Engineer: The target is valyl-tRNA synthetase from Betaproteobacteria.

Target sequence: MTRRAAIILGALLPSLALAHGHPGTIDPASPDAWQYRLCGEMATVAIQALHDRDRGRPMKAYPDNGGPAAAIANAIARRVFEEPQISSPKKAETFGRGYCMERLQKQD

Starting nanobody, numbered sequentially along the chain: EVQLQASGGGFVQPGGSLRLSCAASGSISSFDAMGWFRQAPGKEREFVSAIRTGGSGTSYYADSVKGRFTISRDNSKNTVYLQMNSLRAEDTATYYCAPILMFGGDFFVKYWGQGTQVTVSS

In silico complex, binder last:
């Protein structure tokens, strides 16, 4: 069981060892930084799906080696295509981020 | 809840070898990969190697370790190994294993286990 610290700074994975000189981009001590970063990507997935749906484009399929992160992204895109009430970028962002957070908590 | 135990560290001379183990006590099917990271004193934690948990087990390596380190897994023991050959002083670090989610070309690490110390010294 890990105690959380407040997150003020963004974080980059160690594989990007050349950290951007931009202040506040890394908080390796925060247990939640990974979740906010991943679910930020998932909010972008939802916004992209909204744009595709509204322009009559097919839903983007995210590359899937059977991995759970791509599964979350595909589920988000599908839900946006299925739910007309997701009707603005802000609504899509809120849905994508919220769905991601819920799915990651259920994996615990 | 997944619990991770990294082991196998120690003292070794340059050019030597060590094999690290990472045993998981729980299901890792909710993650894309298991990986090794390391942190030297005064430096940021950096990626070393990862192996996908599904499929044929695609392996990934940081450029600094390619050709010297080999990652592998034993699914029957829920364990990932890092074979480290041709060790150099610069490989001195605390090594951590972690389950990884992969998306958009990035790694996302949820849990950090206890590390194991590797010291390469002449």
């Amino acid at each position: 069981m890990t105690r959380r610290a407040a997150i003020i700074l963004g974080a980059l994975l160690p594989s990007l060892a050349l950290a951007h000189g931009h202040p506040g981009t890394i908080d390796p001590a925060s247990p939640d930084a990974w979740q906010y970063r991943l679910c930020g990507e998932m909010a972008t997935v939802a916004i992209q799906a909204l744009h595709d749906r509204d322009r009559g484009r097919p839903m983007k399929a995210y590359p899937d080696n059977g991995g759970p992160a791509a599964a979350i992204a595909n589920a988000i895109a599908r839900r946006v295509f299925e739910e007309p009430q997701i009707s603005s970028p802000k609504k899509a962002e809120t849905f994508g981020r919220g769905y991601c957070m819920e799915r990651l908590q259920k994996q615990d | 809840e997944v619990q991770l135990q990294a082991s196998g560290g120690g003292f070794v001379q340059p050019g030597g070898s060590l094999r690290l183990s990472c045993a998981a006590s729980g299901s890792i099917s909710s993650f894309d990969a298991m990986g090794w990271f390391r942190q030297a004193p005064g430096k940021e934690r950096e990626f070393v190697s990862a192996i996908r948990t599904g499929g044929s087990g695609t392996s990934y390596y940081a450029d600094s370790v390619k050709g010297r380190f080999t990652i592998s897994r034993d699914n029957s023991k829920n364990t990932v190994y890092l074979q480290m050959n041709s060790l150099r002083a610069e490989d001195t670090a605390t090594y951590y294993c972690a389950p990884i989610l992969m998306f958009g070309g990035d790694f996302f690490v949820k849990y950090w286990g206890q590390g194991t110390q590797v010291t390469v010294s002449s």

Analyst: All structures and binding outcomes here are computed predictions, not measurements.

Engineer: The binder's Phe103, in CDR3, sits against target Leu38, Glu41, Met42, Val45, Tyr62, Ala69, Ala70 and Ala73. Does F103V reduce predicted binding?

Analyst: Yes, sharply, and no reliable binding arrangement emerges. Valine is probably too short to fill this largely nonpolar pocket between the target's helices.

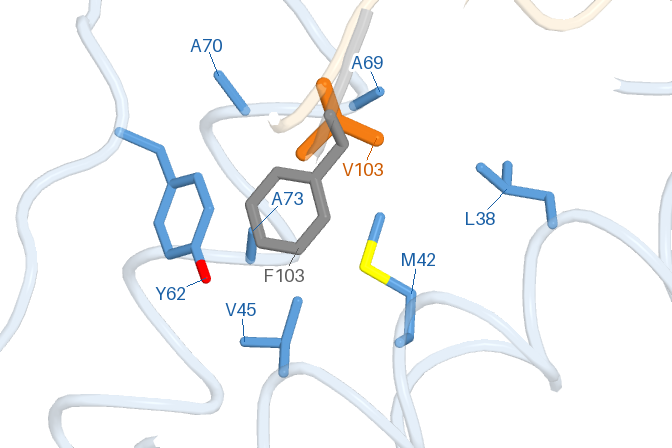
F103V near target Leu38, Met42 and Tyr62, with the old side chain gray, the new one orange and target residues blue. Dashes in these pictures mark polar contacts in a single prediction; the discussion ignores those that don't recur across predictions.

Engineer: The binder's Leu101, also in CDR3, rests on target Leu38 and Pro68. Predicted gain, loss or no change from L101F?

Analyst: Gain, making this the running best. The binder repositions, and Phe101 keeps those partners while adding target Trp34 and Leu104. The broader ring likely covers more of this hydrophobic patch.

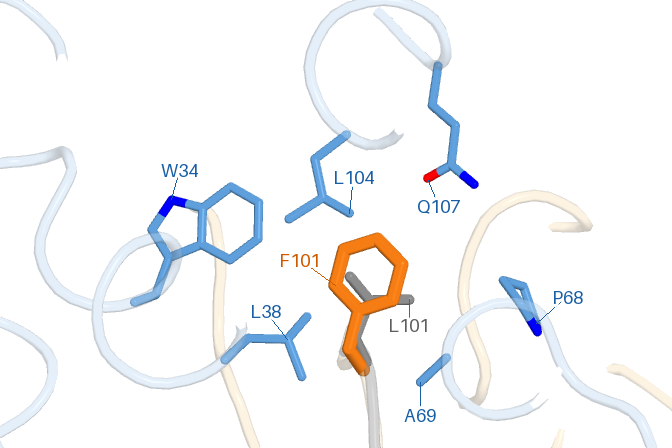
L101F among target Trp34, Leu38, Pro68 and Leu104.

Engineer: In CDR3, Met102 grazes target Ala69 and Val109 grazes target Trp34. Would M102F/V109I be a gain or a loss?

Analyst: A large predicted loss. The binder moves, yet both new residues make the same faint contacts. Those don't explain the drop, and neither change can be blamed individually.

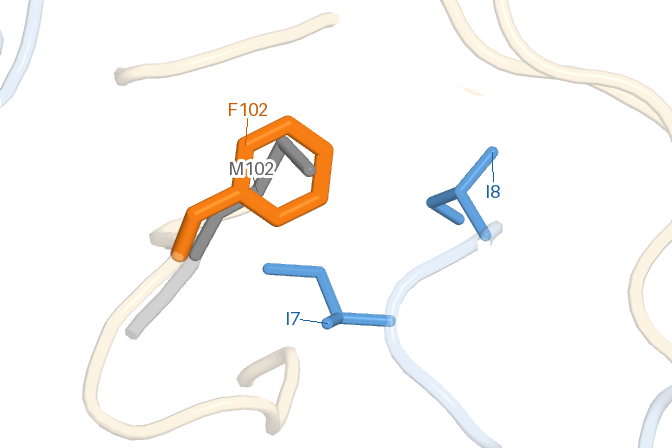
M102F near target Ile7 and Ile8, with the old binder laid onto the new pose.

Engineer: The binder's Phe101 covers target Trp34, Leu38, Pro68 and Leu104, while its Phe103 occupies the pocket. Claim: F101L/F103W is a better binder than the running best. Agree or disagree?

Analyst: Disagree; it is predicted to bind far worse. In an altered orientation, Trp103 touches the pocket extensively, but Leu101 retains only target Pro68. Returning to leucine undoes the earlier gain, and bulky tryptophan may disturb the fit, though its effect isn't isolated.

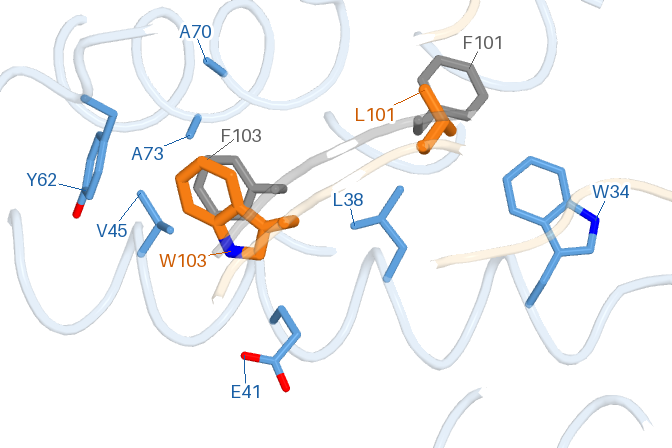
F101L/F103W near target Trp34, Leu38, Val45 and Tyr62.

Engineer: In the running best, Phe103 contacts target Glu41, Met42, Val45, Tyr62, Ala69 and Ala73. Is F103I expected to be affinity-enhancing or affinity-reducing?

Analyst: Expected to be strongly reducing. The binder settles differently, and Ile103 misses target Met42 and Val45. Hydrophobicity alone seems insufficient: a short, branched side chain lacks the ring's reach.

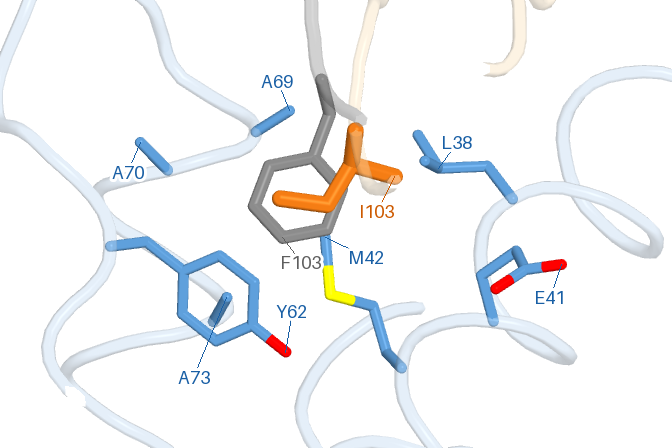
F103I among target Glu41, Met42, Tyr62 and Ala73.

Engineer: Arg52 in CDR2 brushes target Asn65, and the binder's Phe103 fills the pocket. Say whether R52K/F103D raises predicted binding.

Analyst: It doesn't; it lowers it greatly, leaving no dependable model of the complex. The changes aren't separated, but I suspect aspartate, which would bury a charge near target Glu41, more than the conservative lysine.

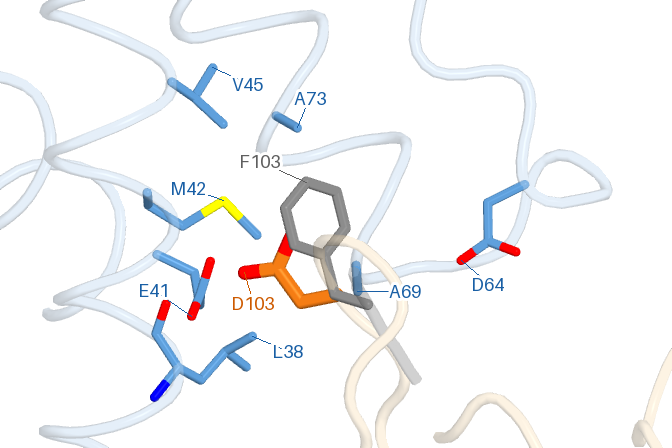
F103D laid onto the earlier design's pose, near target Glu41, Met42 and Val45.

Engineer: Does F103E alone, replacing that same pocket ring, reduce predicted binding?

Analyst: Yes, severely, with no convincing placement on the target. Glutamate is longer than aspartate but still a carboxylate, which is costly to strip of water and probably unwelcome in these nonpolar surroundings.

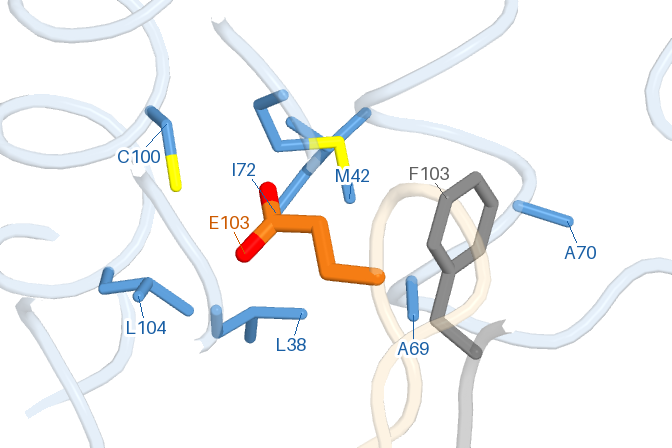
F103E laid onto the earlier design's pose, near target Leu38, Met42 and Ile72.

Engineer: Ser29 in CDR1 only skims target Pro68. Gain, loss or no change from S29N?

Analyst: Essentially no predicted change, so serine stays. Despite some movement of the binder, Asn29 skims the same proline. This position seems too peripheral for a polar swap to matter.

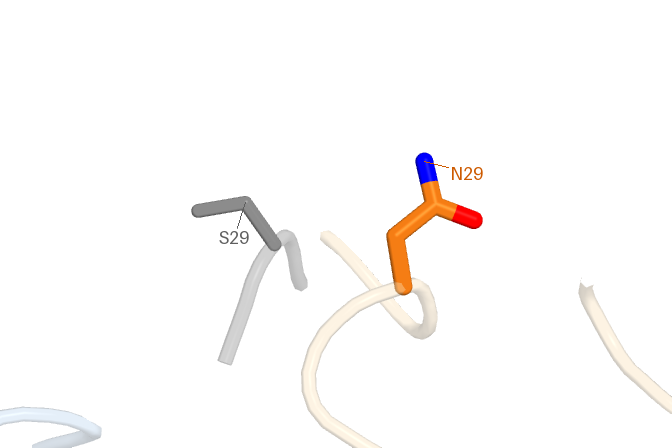
S29N, with no target residue close enough to be drawn.

Engineer: Phe107 in CDR3 lightly touches target Arg37. Would F107L be a gain or a loss?

Analyst: Neither one, by prediction, and phenylalanine is kept. The binder adjusts, and Leu107 makes a backbone hydrogen bond to target Arg37. The ring apparently contributes little in this design.

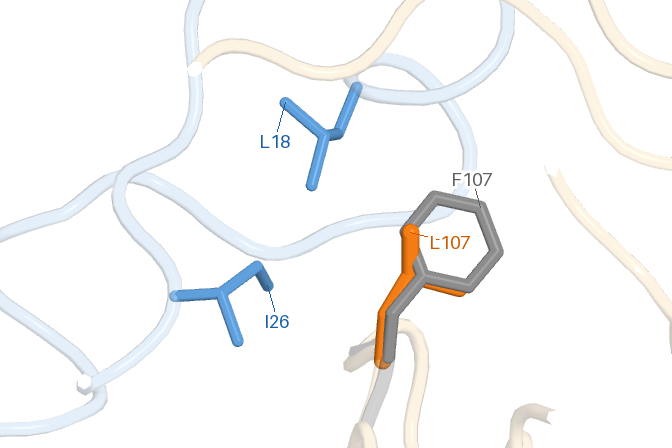
F107L near target Leu18 and Ile26, with the old binder laid onto the new pose.

Engineer: Ser30 in CDR1 brushes target Pro68 and Gln107, and Phe108 in CDR3 lies against target Arg37 and Leu38. Claim: S30E/F108R binds better than the running best. Agree or disagree?

Analyst: Disagree; predicted binding is far worse, with no trustworthy arrangement. Arginine would put a positive charge beside target Arg37 in place of a well-seated ring, a plausible cause, although the glutamate could also contribute.

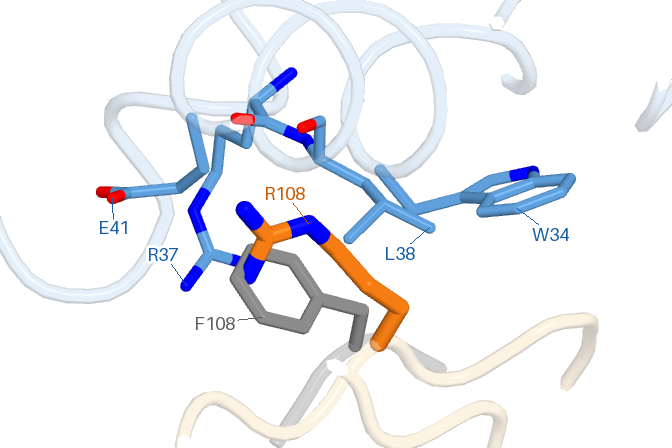
F108R laid onto the earlier design's pose, near target Trp34, Arg37 and Leu38.

Engineer: Is F108S alone, removing the ring from target Arg37 and Leu38, expected to enhance or reduce affinity?

Analyst: Expected to reduce it greatly. The binder shifts, and Ser108 only grazes target Trp34, Arg37 and Leu38. This helix face probably needs a broad nonpolar cover, which serine cannot supply.

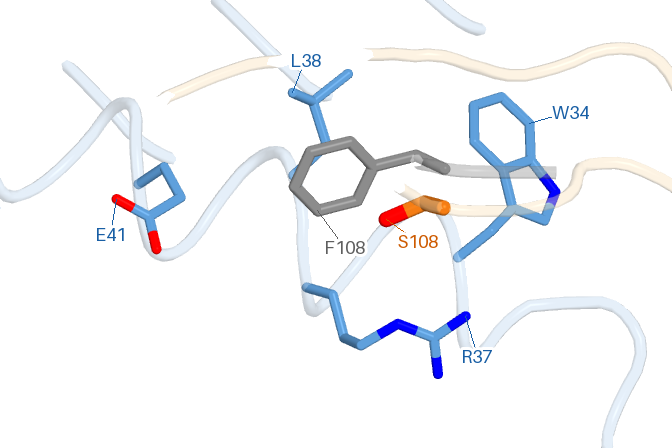
F108S near target Trp34, Arg37, Leu38 and Glu41.

Engineer: The binder's Arg52 brushes target Asn65, and its Phe108 covers that helix face. Say whether R52H/F108S raises predicted binding.

Analyst: It doesn't; it lowers it steeply, and the placement becomes uncertain. F108S is already very damaging alone, so all we learn about histidine is that it offers no rescue.

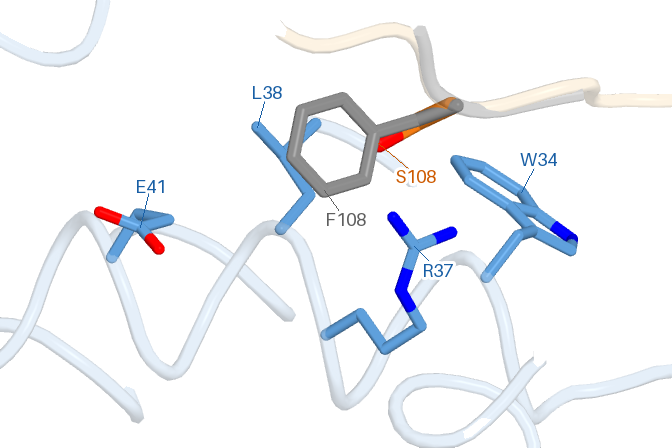
F108S laid onto the earlier design's pose, near target Trp34, Arg37 and Leu38.

Engineer: Asp32 in CDR1 rests against target Gly67 and Pro68, and the binder's Phe101 spans target Trp34, Leu38, Pro68 and Leu104. Does D32S/F101W reduce predicted binding?

Analyst: Yes, heavily, and no credible complex emerges. Tryptophan may overfill the patch, or serine may give up useful contact with the target's loop; this design can't distinguish the two.

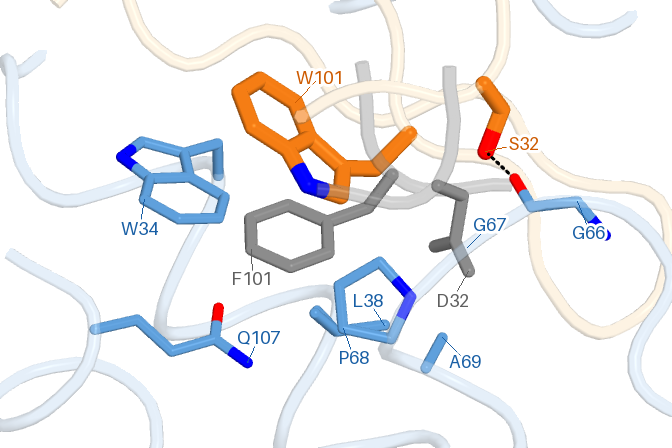
D32S/F101W near target Trp34, Leu38, Gly67 and Pro68.

Engineer: R52G removes the binder side chain that brushes target Asn65. Gain, loss or no change?

Analyst: No real predicted change, so arginine remains. The binder moves, and Gly52 has no consistent target contact. Arg52 looks dispensable, which strengthens the suspicion against aspartate in R52K/F103D.

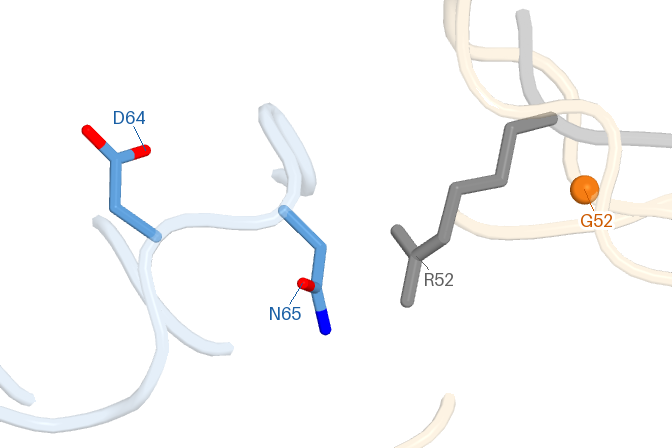
R52G near target Asp64 and Asn65.

Engineer: In CDR1, Ser30 lightly touches target Pro68 and Gln107, and Phe31 grazes that proline. Would S30Y/F31S be a gain or a loss?

Analyst: A predicted gain, and both changes enter the running best. With the binder reseated, Tyr30 lies against target Pro68, Leu104 and Gln107, while Ser31 still just grazes the proline. The binder's Asp32 gains a hydrogen bond to the backbone of target Ala69, and its Lys110 loses a salt bridge with target Asp108. Tyrosine may extend the hydrophobic coverage, but this design alone can't assign credit.

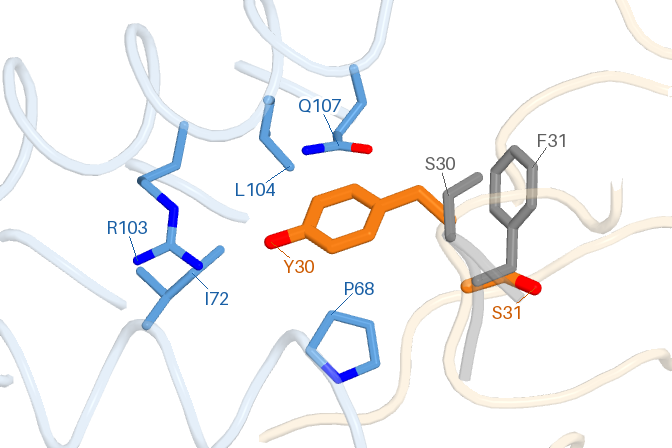
S30Y/F31S near target Pro68, Leu104 and Gln107, with the old binder laid onto the new pose.

Engineer: Y30S takes that ring off target Pro68, Leu104 and Gln107 while keeping the binder's Ser31. Claim: it binds better than the running best. Agree or disagree?

Analyst: Disagree; it is predicted to bind worse. The binder realigns, and Ser30 holds only target Gln107. That isolates a benefit from tyrosine, likely through covering the nonpolar proline and leucine.

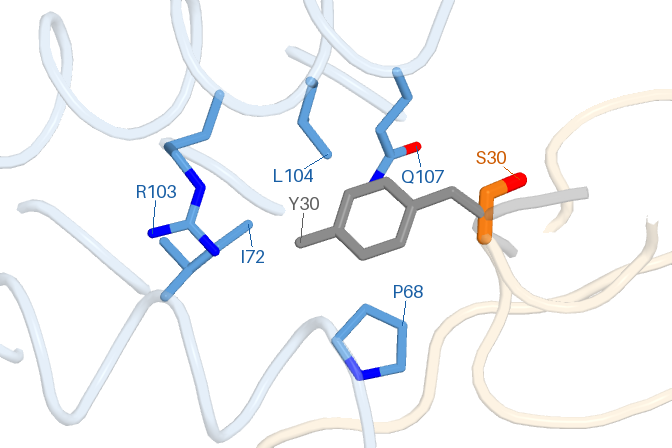
Y30S near target Pro68, Leu104 and Gln107.

Engineer: Asp106 in CDR3 sits close to target Glu41, and both are negative. Is D106V expected to be affinity-enhancing or affinity-reducing?

Analyst: Expected to be enhancing, and it becomes the running best. The binder resettles with Val106 against target Asp27. Its Gly105 and Phe107 gain backbone-to-backbone hydrogen bonds with target Thr25, and Phe107 meets target Gly24, though its Lys110 loses a backbone hydrogen bond to target Trp34. Removing the repulsion probably lets CDR3 lie along this target loop.

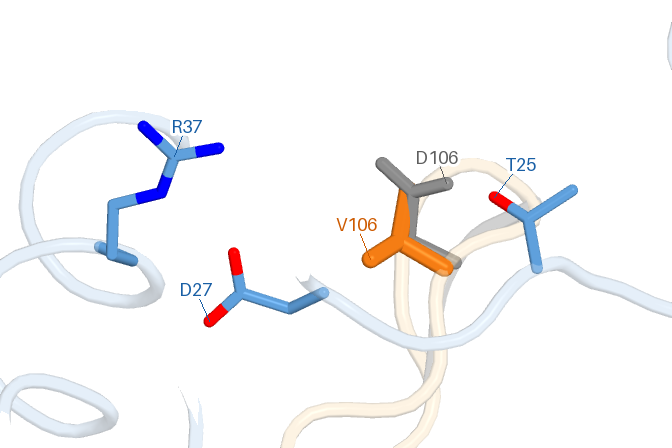
D106V near target Thr25, Asp27 and Arg37.

Engineer: With Val106 in place, the binder's Tyr30 still covers target Pro68, Leu104 and Gln107. Say whether Y30S raises predicted binding now.

Analyst: It doesn't; it lowers it drastically, and no reliable arrangement remains. The new CDR3 contacts apparently cannot substitute for the tyrosine, so it stays.

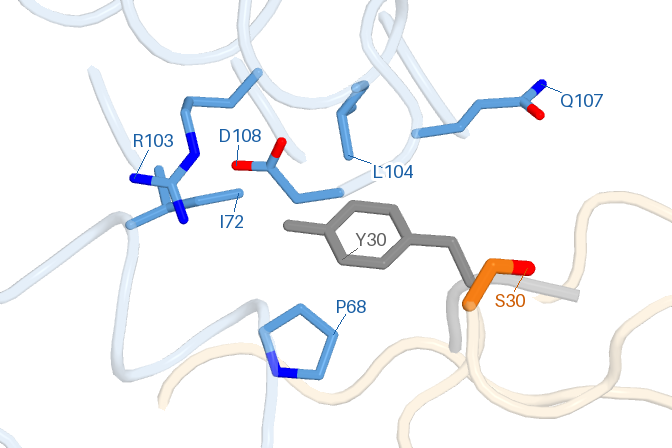
Y30S laid onto the earlier design's pose, near target Pro68, Leu104 and Gln107.

Engineer: Which design is best overall?

Analyst: The one carrying S30Y/F31S/L101F/D106V. It is predicted to bind far better than the start, with a confidently modelled interface.

Its sequence is: EVQLQASGGGFVQPGGSLRLSCAASGSISYSDAMGWFRQAPGKEREFVSAIRTGGSGTSYYADSVKGRFTISRDNSKNTVYLQMNSLRAEDTATYYCAPIFMFGGVFFVKYWGQGTQVTVSS

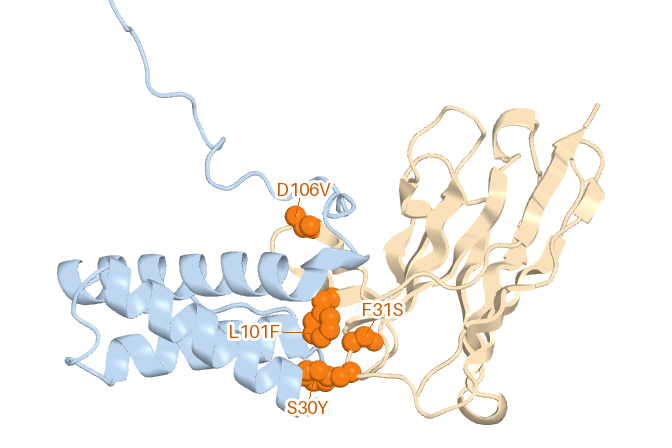
The final complex, with the target pale blue, the binder pale orange and side chains differing from the start as orange spheres.

Engineer: What does this target want from a binder?

Analyst: The predictions favor well-fitted aromatic rings on its helices. The binder's Phe103 fills the pocket around target Met42, Val45 and Tyr62, and its Phe108 covers target Arg37 and Leu38. Its Phe101 and Tyr30 share the patch around target Pro68 and Leu104.

They also favor uncharged valine over aspartate at binder position 106, with CDR3 backbone bonding to target Thr25 and Asp27. The binder's Asp32 bonds to the backbone of target Ala69, and framework Phe37, Phe47 and Trp112 meet target Ile26, Pro23 and Pro31 respectively, though none of these binder residues is changed alone. Binder positions 29 and 52 look tolerant.

The predictions argue against small or charged side chains at binder position 103, serine at 30 or 108, and a negative charge facing target Glu41. Extra bulk is no guarantee either: both designs adding tryptophan at 101 or 103 fare far worse, although each carries a second change.